# Reading a minibinder's interface with ribonuclease VapC

The starting design is a helical minibinder of 63 residues that lies with its second and third helices against its target, ribonuclease VapC from Sphingomonas. Every structure and outcome here is a computed prediction, untested by experiment.

Target sequence: MYLLDTDVIWTLRARDAARSDEPLFEWIAGQIPSTLFTSAVTIMEFENGSRQLERKDKPAAAAIRNWIDTRLRPAFEGRIVAIDDTVVRRWSHLGYSDFRDGILAATALQHGLILATRDVGNFRTGKVKTVNPWSYAADADDLDWRRASRRPPVWLKSLFVRA

Starting binder sequence: SREAYEEVKRRSDEVLRNMPGMSLPEAVLALNRIQDEAESSDEIDDALDEAYDAFYEEAERRQ

Co-folded model of the target and the binder:
Amino acid sequence: MYLLDTDVIWTLRARDAARSDEPLFEWIAGQIPSTLFTSAVTIMEFENGSRQLERKDKPAAAAIRNWIDTRLRPAFEGRIVAIDDTVVRRWSHLGYSDFRDGILAATALQHGLILATRDVGNFRTGKVKTVNPWSYAADADDLDWRRASRRPPVWLKSLFVRA
Amino acid sequence: SREAYEEVKRRSDEVLRNMPGMSLPEAVLALNRIQDEAESSDEIDDALDEAYDAFYEEAERRQ
């Protein structure tokens, strides 16, 4: 089971994925949706990013809020992990300098999740299990169907739409 | 067109029925051919979504 970091989810939102993002899309298409989680802190980051953008570009900020409410939240209903006191207690013992990285690490450890992130080097403290989906490379036996598929599952398509 | 939709549905249903005797690569390549040869329409898009989702469900079951 995976805890998806903000960078993973934000990249999946993009309709026109860069070539360097192909491994992420190949990796995610092979996952089971019920095994994918995100953190309340990730939702906060998207909400905060929209609020900060509003002063510079109101239509873009509104599009992000609409995507959060109509795509992101429904896709992860029941799988948005709260920052409860058990996560806070674990966080207090980890010693991360970055507050949000510490929360993600504590959440992953508390709930037995593998943290999916581009920045695996930021999560070396506390024996956090991590995977970098951008480094995904199916071996020859697995490559044939995951890489060959020309149509993502519908649940994943729901994350591609920008308003 | 309705004829194009019915052909996509017929072909994809056949692939799904035959999946127990197919490898996952064989099945997805067969679905890809149906998609590549199909017209573009909302009805055909829905049929392909349904067929590929059934494929992904089977792939999960074989894990």
């Amino acid at each position: 089971m995976y805890l998806l970091d903000t960078d993973v989810i934000w990249t999946l939102r993009a309709r026109d994925a860069a070539r360097s993002d192909e491994p992420l899309f190949e990796w995610i298409a092979g996952q089971i949706p019920s095994t994918l989680f995100t953190s309340a802190v990730t939702i906060m980051e998207f909400e905060n990013g929209s609020r900060q953008l509003e002063r510079k570009d109101k239509p873009a900020a509104a599009a992000i809020r609409n995507w959060i409410d109509t795509r992101l939240r429904p896709a992860f209903e029941g799988r948005i992990v709260a920052i409860d006191d058990t996560v806070v207690r674990r966080w207090s013992h980890l010693g991360y300098s970055d507050f949000r990285d510490g929360i993600l690490a504590a959440t992953a450890l508390q709930h037995g999740l593998i943290l999916a992130t581009r920045d695996v080097g930021n999560f070396r403290t506390g024996k956090v299990k991590t995977v970098n989906p951008w480094s995904y490379a199916a071996d020859a036996d697995d490559l044939d169907w995951r890489r060959a598929s020309r149509r993502p599952p519908v649940w994943l398509k729901s994350l591609f739409v920008r308003a | 067109s309705r004829e194009a939709y019915e052909e996509v549905k017929r072909r994809s249903d056949e692939v799904l029925r035959n999946m127990p005797g197919m490898s996952l690569p064989e099945a997805v390549l067969a679905l890809n051919r149906i998609q590549d040869e199909a017209e573009s329409s909302d009805e055909i898009d829905d049929a392909l979504d349904e067929a590929y989702d059934a494929f992904y469900e089977e792939a999960e079951r074989r894990q």

The binder mainly meets a stretch near the target's C-terminus, from D144 to K157, which presents W145, R150 and R151. The end of binder helix 3 also reaches target I32. Each candidate makes substitutions in the running best, initially the starting design, and is compared with it.

## Around target R150 and W145

Can you order D36F without worrying about losing binding? No, predicted binding drops sharply. Binder D36, on helix 2, forms a salt bridge with target R150, and the variant has no reliable placement on the target. Phenylalanine is bulky and uncharged, so the lost charge pairing is a likely cause.

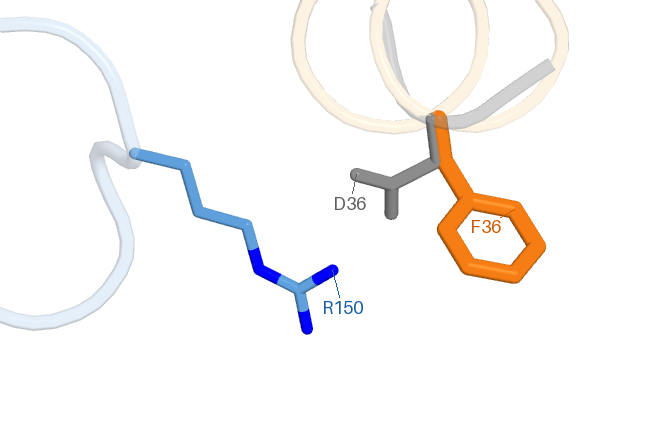
D36F near target R150, laid onto the earlier pose, with the old side chain gray, the new one orange and target residues blue. Here and below, any dashes link polar atoms that lie close in one sampled model; a bond that most other predictions lack is treated as absent in the text.

Is A59G better, worse or the same as the running best? Worse, by prediction. Binder A59, on helix 3, rests against target W145, and with glycine the model cannot settle on an arrangement. Losing the methyl group may both remove that contact and loosen the helix.

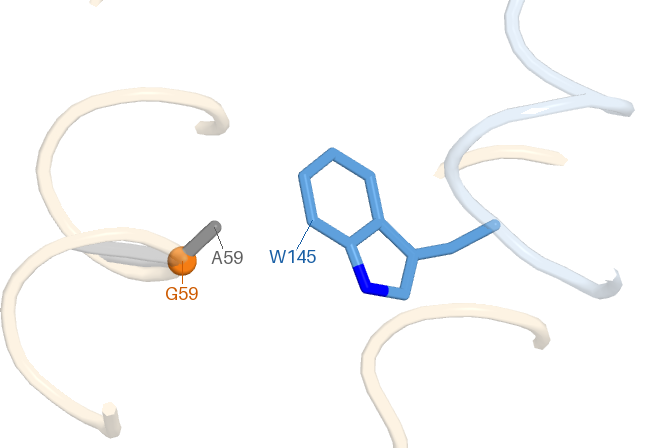
A59G near target W145, laid onto the earlier pose.

Is L24W/Y52E predicted to bind more strongly? No, it appears to bind far more weakly. Binder L24, on helix 2, touches target W145, while Y52, on helix 3, lies along target R151. The variant's position is uncertain. Tryptophan may crowd its neighbour, or glutamate may be a poor replacement for a flat ring, but the effects cannot be separated.

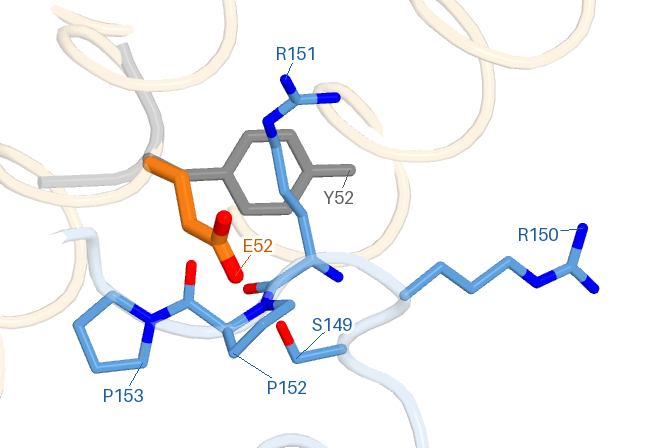
Y52E beside target S149 to P153, laid onto the earlier pose.

Would V28T/Q63W strengthen the binder's grip? No, the modelled grip weakens greatly. Binder V28, on helix 2, sits against target W145 and S149, and the terminal Q63 only grazes target G30. No trustworthy complex emerges. Threonine brings a hydroxyl into a largely nonpolar contact, though the large terminal tryptophan could also be responsible.

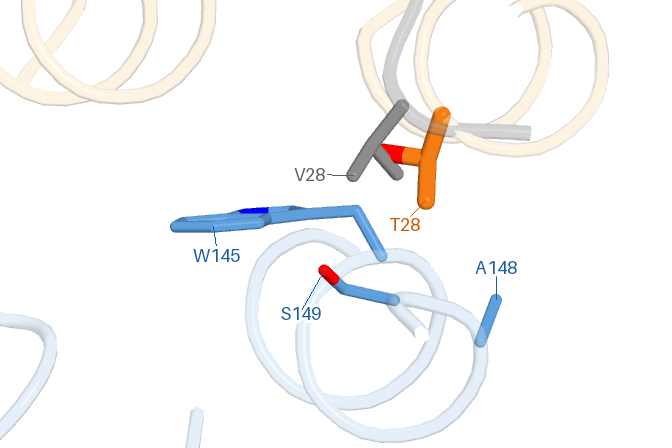
V28T with target W145, A148 and S149.

Should F55K/E60K go into the affinity-maturation round? No, it seems to undermine predicted binding severely. On binder helix 3, F55 contacts target W145 and E60 contacts target I32. The variant cannot be placed with confidence. Both substitutions put positive charge beside hydrophobic groups, and either could be costly.

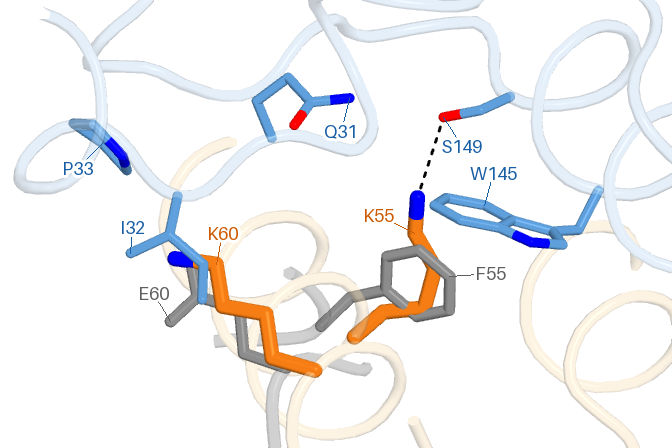
F55K/E60K with target Q31, I32, P33, W145 and S149.

## Helix 3, from target I32 to R151

Can you order E60I/Q63K without risking binding? Yes, binding is expected to improve. Binder I60 keeps the contact with target I32 and plausibly suits it better than a charged glutamate. K63, however, lies near the equally positive target R146, and binder P25 loses touch with target W145. This comparison alone cannot apportion the gain, and both substitutions enter the running best.

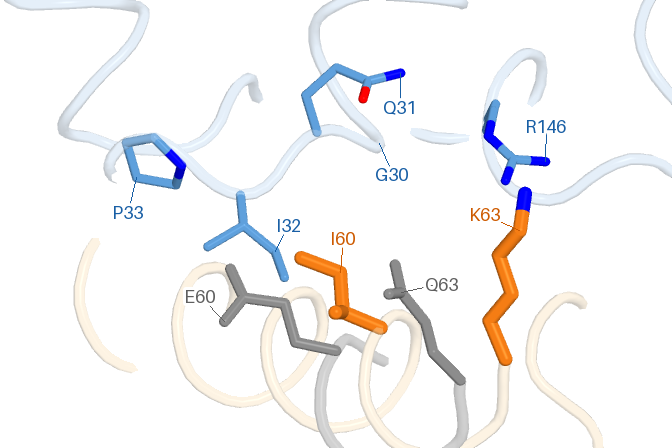
E60I/Q63K with target G30 to P33 and R146.

How does Y52N/I60V compare with the running best? Its predicted binding is worse. Binder N52 still touches target R151 and adds hydrogen bonds to the backbone of R151 and P152, while V60 reaches target G30 as well as I32. Binder P25 and Y56 also gain contacts. Yet binder N32 and Y56 lose their hydrogen bonds to the backbone of target R150 and R151, respectively. The new contacts may not repay those losses.

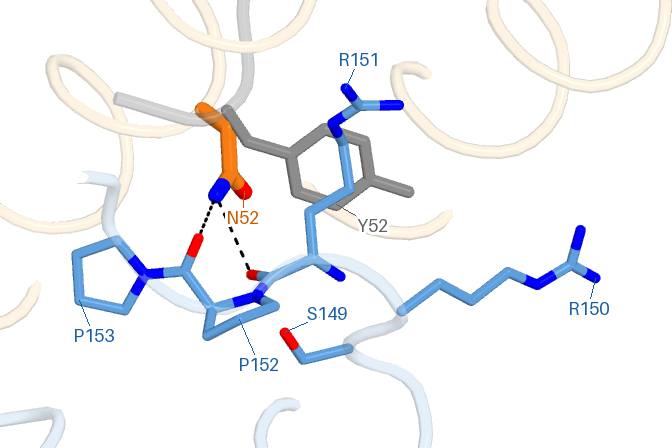
Y52N with target S149 to P153.

Is D45A/F55E predicted to bind more tightly? No, it appears much weaker, with no dependable binding position. Binder D45, on helix 3, holds target R151 through a salt bridge and a backbone hydrogen bond, and alanine cannot supply the charge. F55E again swaps the ring beside target W145 for a charged group. Either change could explain the result.

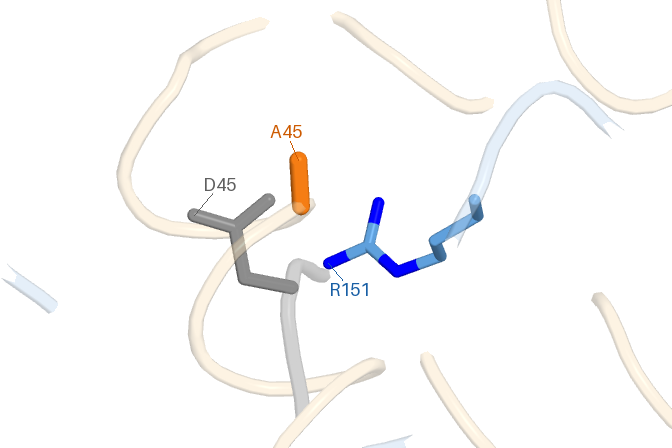
D45A near target R151, laid onto the earlier pose.

Would D49M/D53I tighten the grip? No, the computed grip is far weaker. Binder D49 pairs with target R151 and K157, D53 hydrogen bonds to the backbone of target V154, and both touch V154. The variant finds no convincing fit. Hydrophobic side chains might seem suited to a valine, but they give up these polar bonds, which probably matter more.

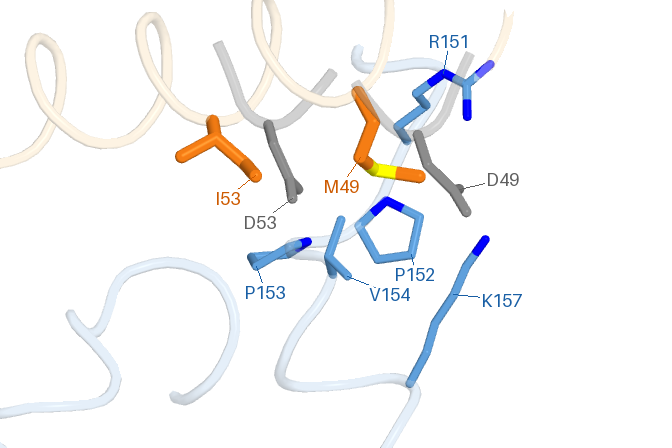
D49M/D53I with target R151 to V154 and K157.

## The binder's C-terminal end and target A29 to P33

Should I60W go into the affinity-maturation round? Yes, it seems to give predicted binding a large boost. Where isoleucine touches only target I32, binder W60 spreads across Q31, I32, P33 and P153 and hydrogen bonds to the backbone of A29. Binder D45 also gains a salt bridge with target K157. Tryptophan likely suits this site because it combines a broad nonpolar face with a hydrogen-bond donor. W60 is carried forward.

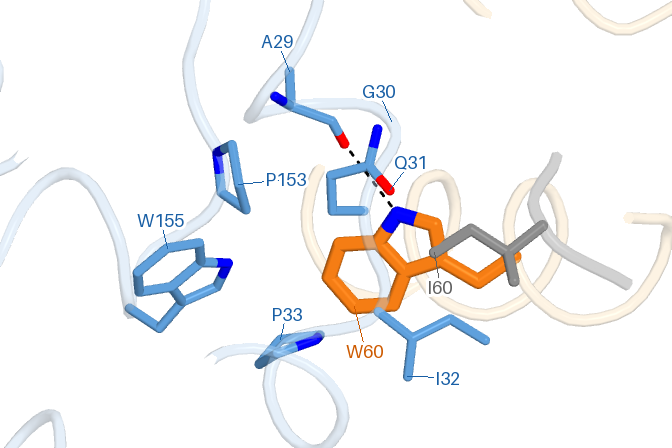
I60W with target A29 to P33, P153 and W155.

Is it safe to order K63Q? Yes, modelled binding improves. In the running best, binder K63 hydrogen bonds to the backbone of target G30 but sits close to R146. Restoring glutamine keeps the G30 bond and replaces the likely repulsion with a hydrogen bond to R146. This suggests that the earlier E60I/Q63K gain came from position 60. Q63 is kept.

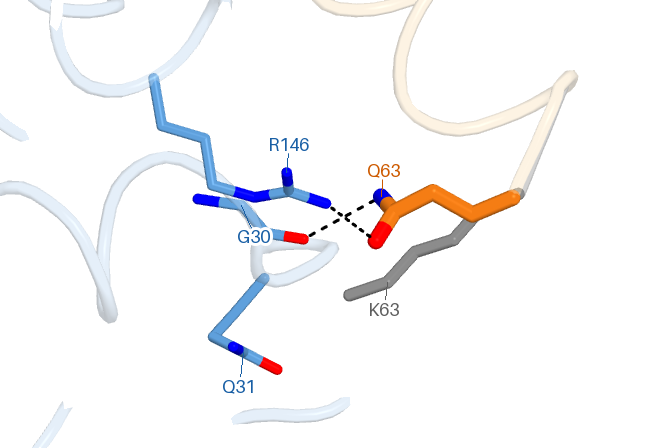
K63Q with target G30, Q31 and R146.

## Along target W145 to P153

Is L24M/Y52F better, worse or the same for binding? Better, the prediction says. Binder M24 meets target W145 as leucine does, and F52 lies along target R151 as tyrosine does. Binder Q35 gains contact with R151, while W60 loses contact with target Q31. These small shifts do not clearly explain the gain. Both substitutions join the running best.

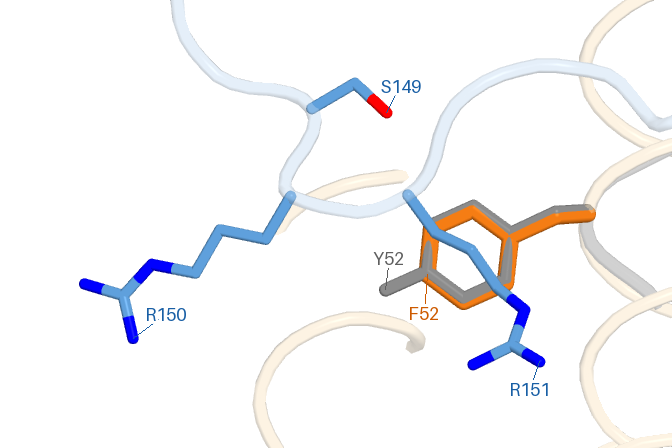
Y52F with target S149, R150 and R151.

Is D36L predicted to bind more strongly? No, it appears to bind more weakly. The salt bridge to target R150 disappears, and binder L36 makes no lasting contact in its place. Since phenylalanine also fares poorly here, the position seems to need its negative charge.

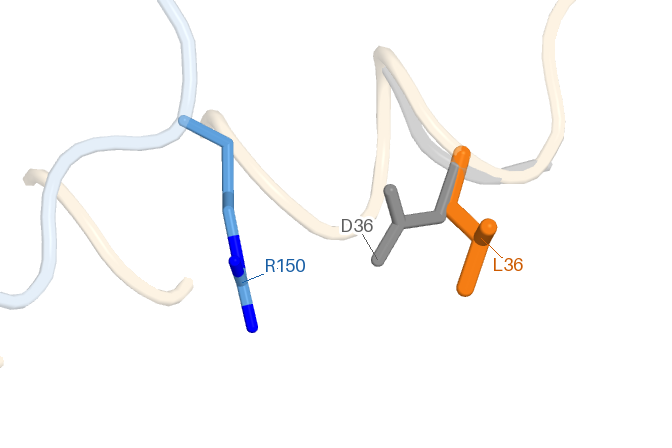
D36L with target R150.

Would Y56F strengthen the grip? No, it greatly weakens the predicted grip. The binder's ring, on helix 3, still touches target W145, P152 and P153, but the hydrogen bonds to S149 and the R151 backbone vanish, and the binder shifts. Only a hydroxyl has been removed, so that group probably anchors the arrangement.

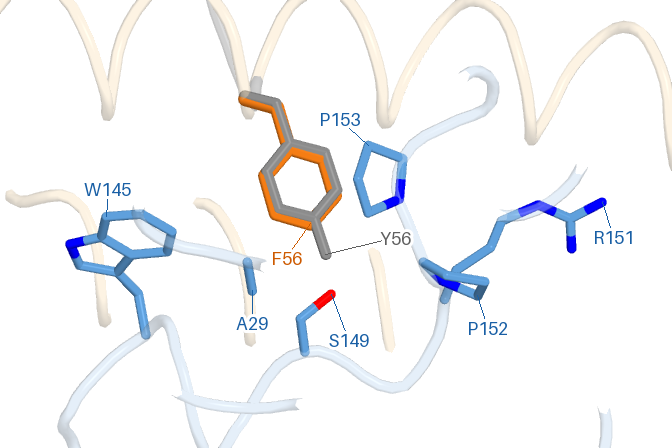
Y56F with target A29, W145, S149 and R151 to P153.

Should F52Y go into the affinity-maturation round? It is optional, as predicted binding seems about the same. Either ring lies along target R151, so this hydroxyl, unlike that of binder Y56, appears dispensable. That points to L24M as the likelier source of the L24M/Y52F gain, perhaps because flexible methionine fits target W145 better. The running best retains F52.

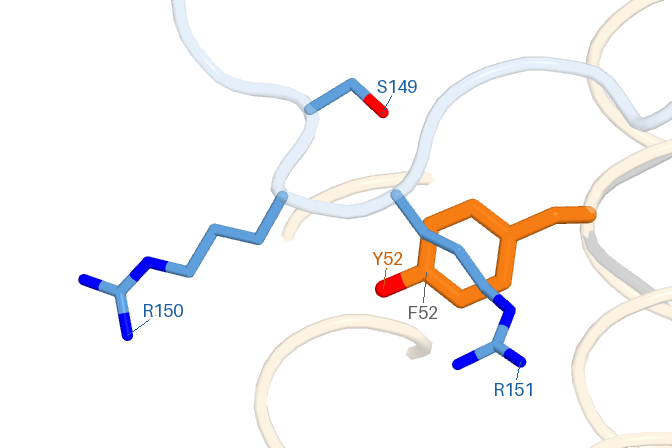
F52Y with target S149, R150 and R151.

Can you order L48K without worrying about binding? No, binding is expected to fall steeply. Binder L48, on helix 3, lies against target R151. Lysine keeps that contact but brings positive charge beside the arginine, and binder Q35 loses its hydrogen bond to the target R150 backbone. Repulsion is the likely cause.

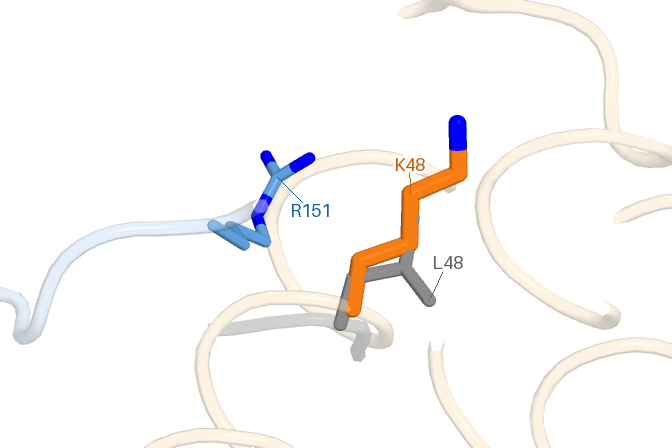
L48K with target R151.

## What this target wants from a binder

The best design overall carries L24M/Y52F/E60W relative to the start. Its predicted binding is far better, and its interface is modelled with confidence.

Final binder sequence: SREAYEEVKRRSDEVLRNMPGMSMPEAVLALNRIQDEAESSDEIDDALDEAFDAFYEEAWRRQ

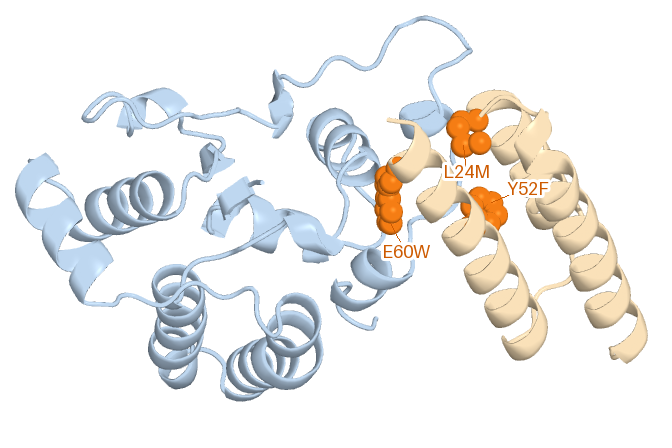
The final complex, with the target pale blue, the binder pale orange and side chains that differ from the start as orange spheres.

The predictions favor a nonpolar surface around target W145, built from binder M24, V28, F55 and A59. They favor tryptophan at binder position 60 to cover the patch around target I32, and tyrosine at 56 to supply both a ring and a hydrogen-bonding hydroxyl.

For the target's positive residues, they favor binder D36 facing R150, and D45 and D49 facing R151 and K157. Binder L48 and either phenylalanine or tyrosine at 52 flank R151, while N32, Q35 and D53 bond to the target backbone and neutral Q63 suits R146. The support for V28, D45, D49, D53 and F55 comes from contacts and paired substitutions, and N32 and Q35 are never varied, so their individual roles are less certain.

The predictions argue against lysine beside the target's arginines, hydrophobic replacements for the binder's interface aspartates, charge at 55, glycine at 59 and removal of the Y56 hydroxyl.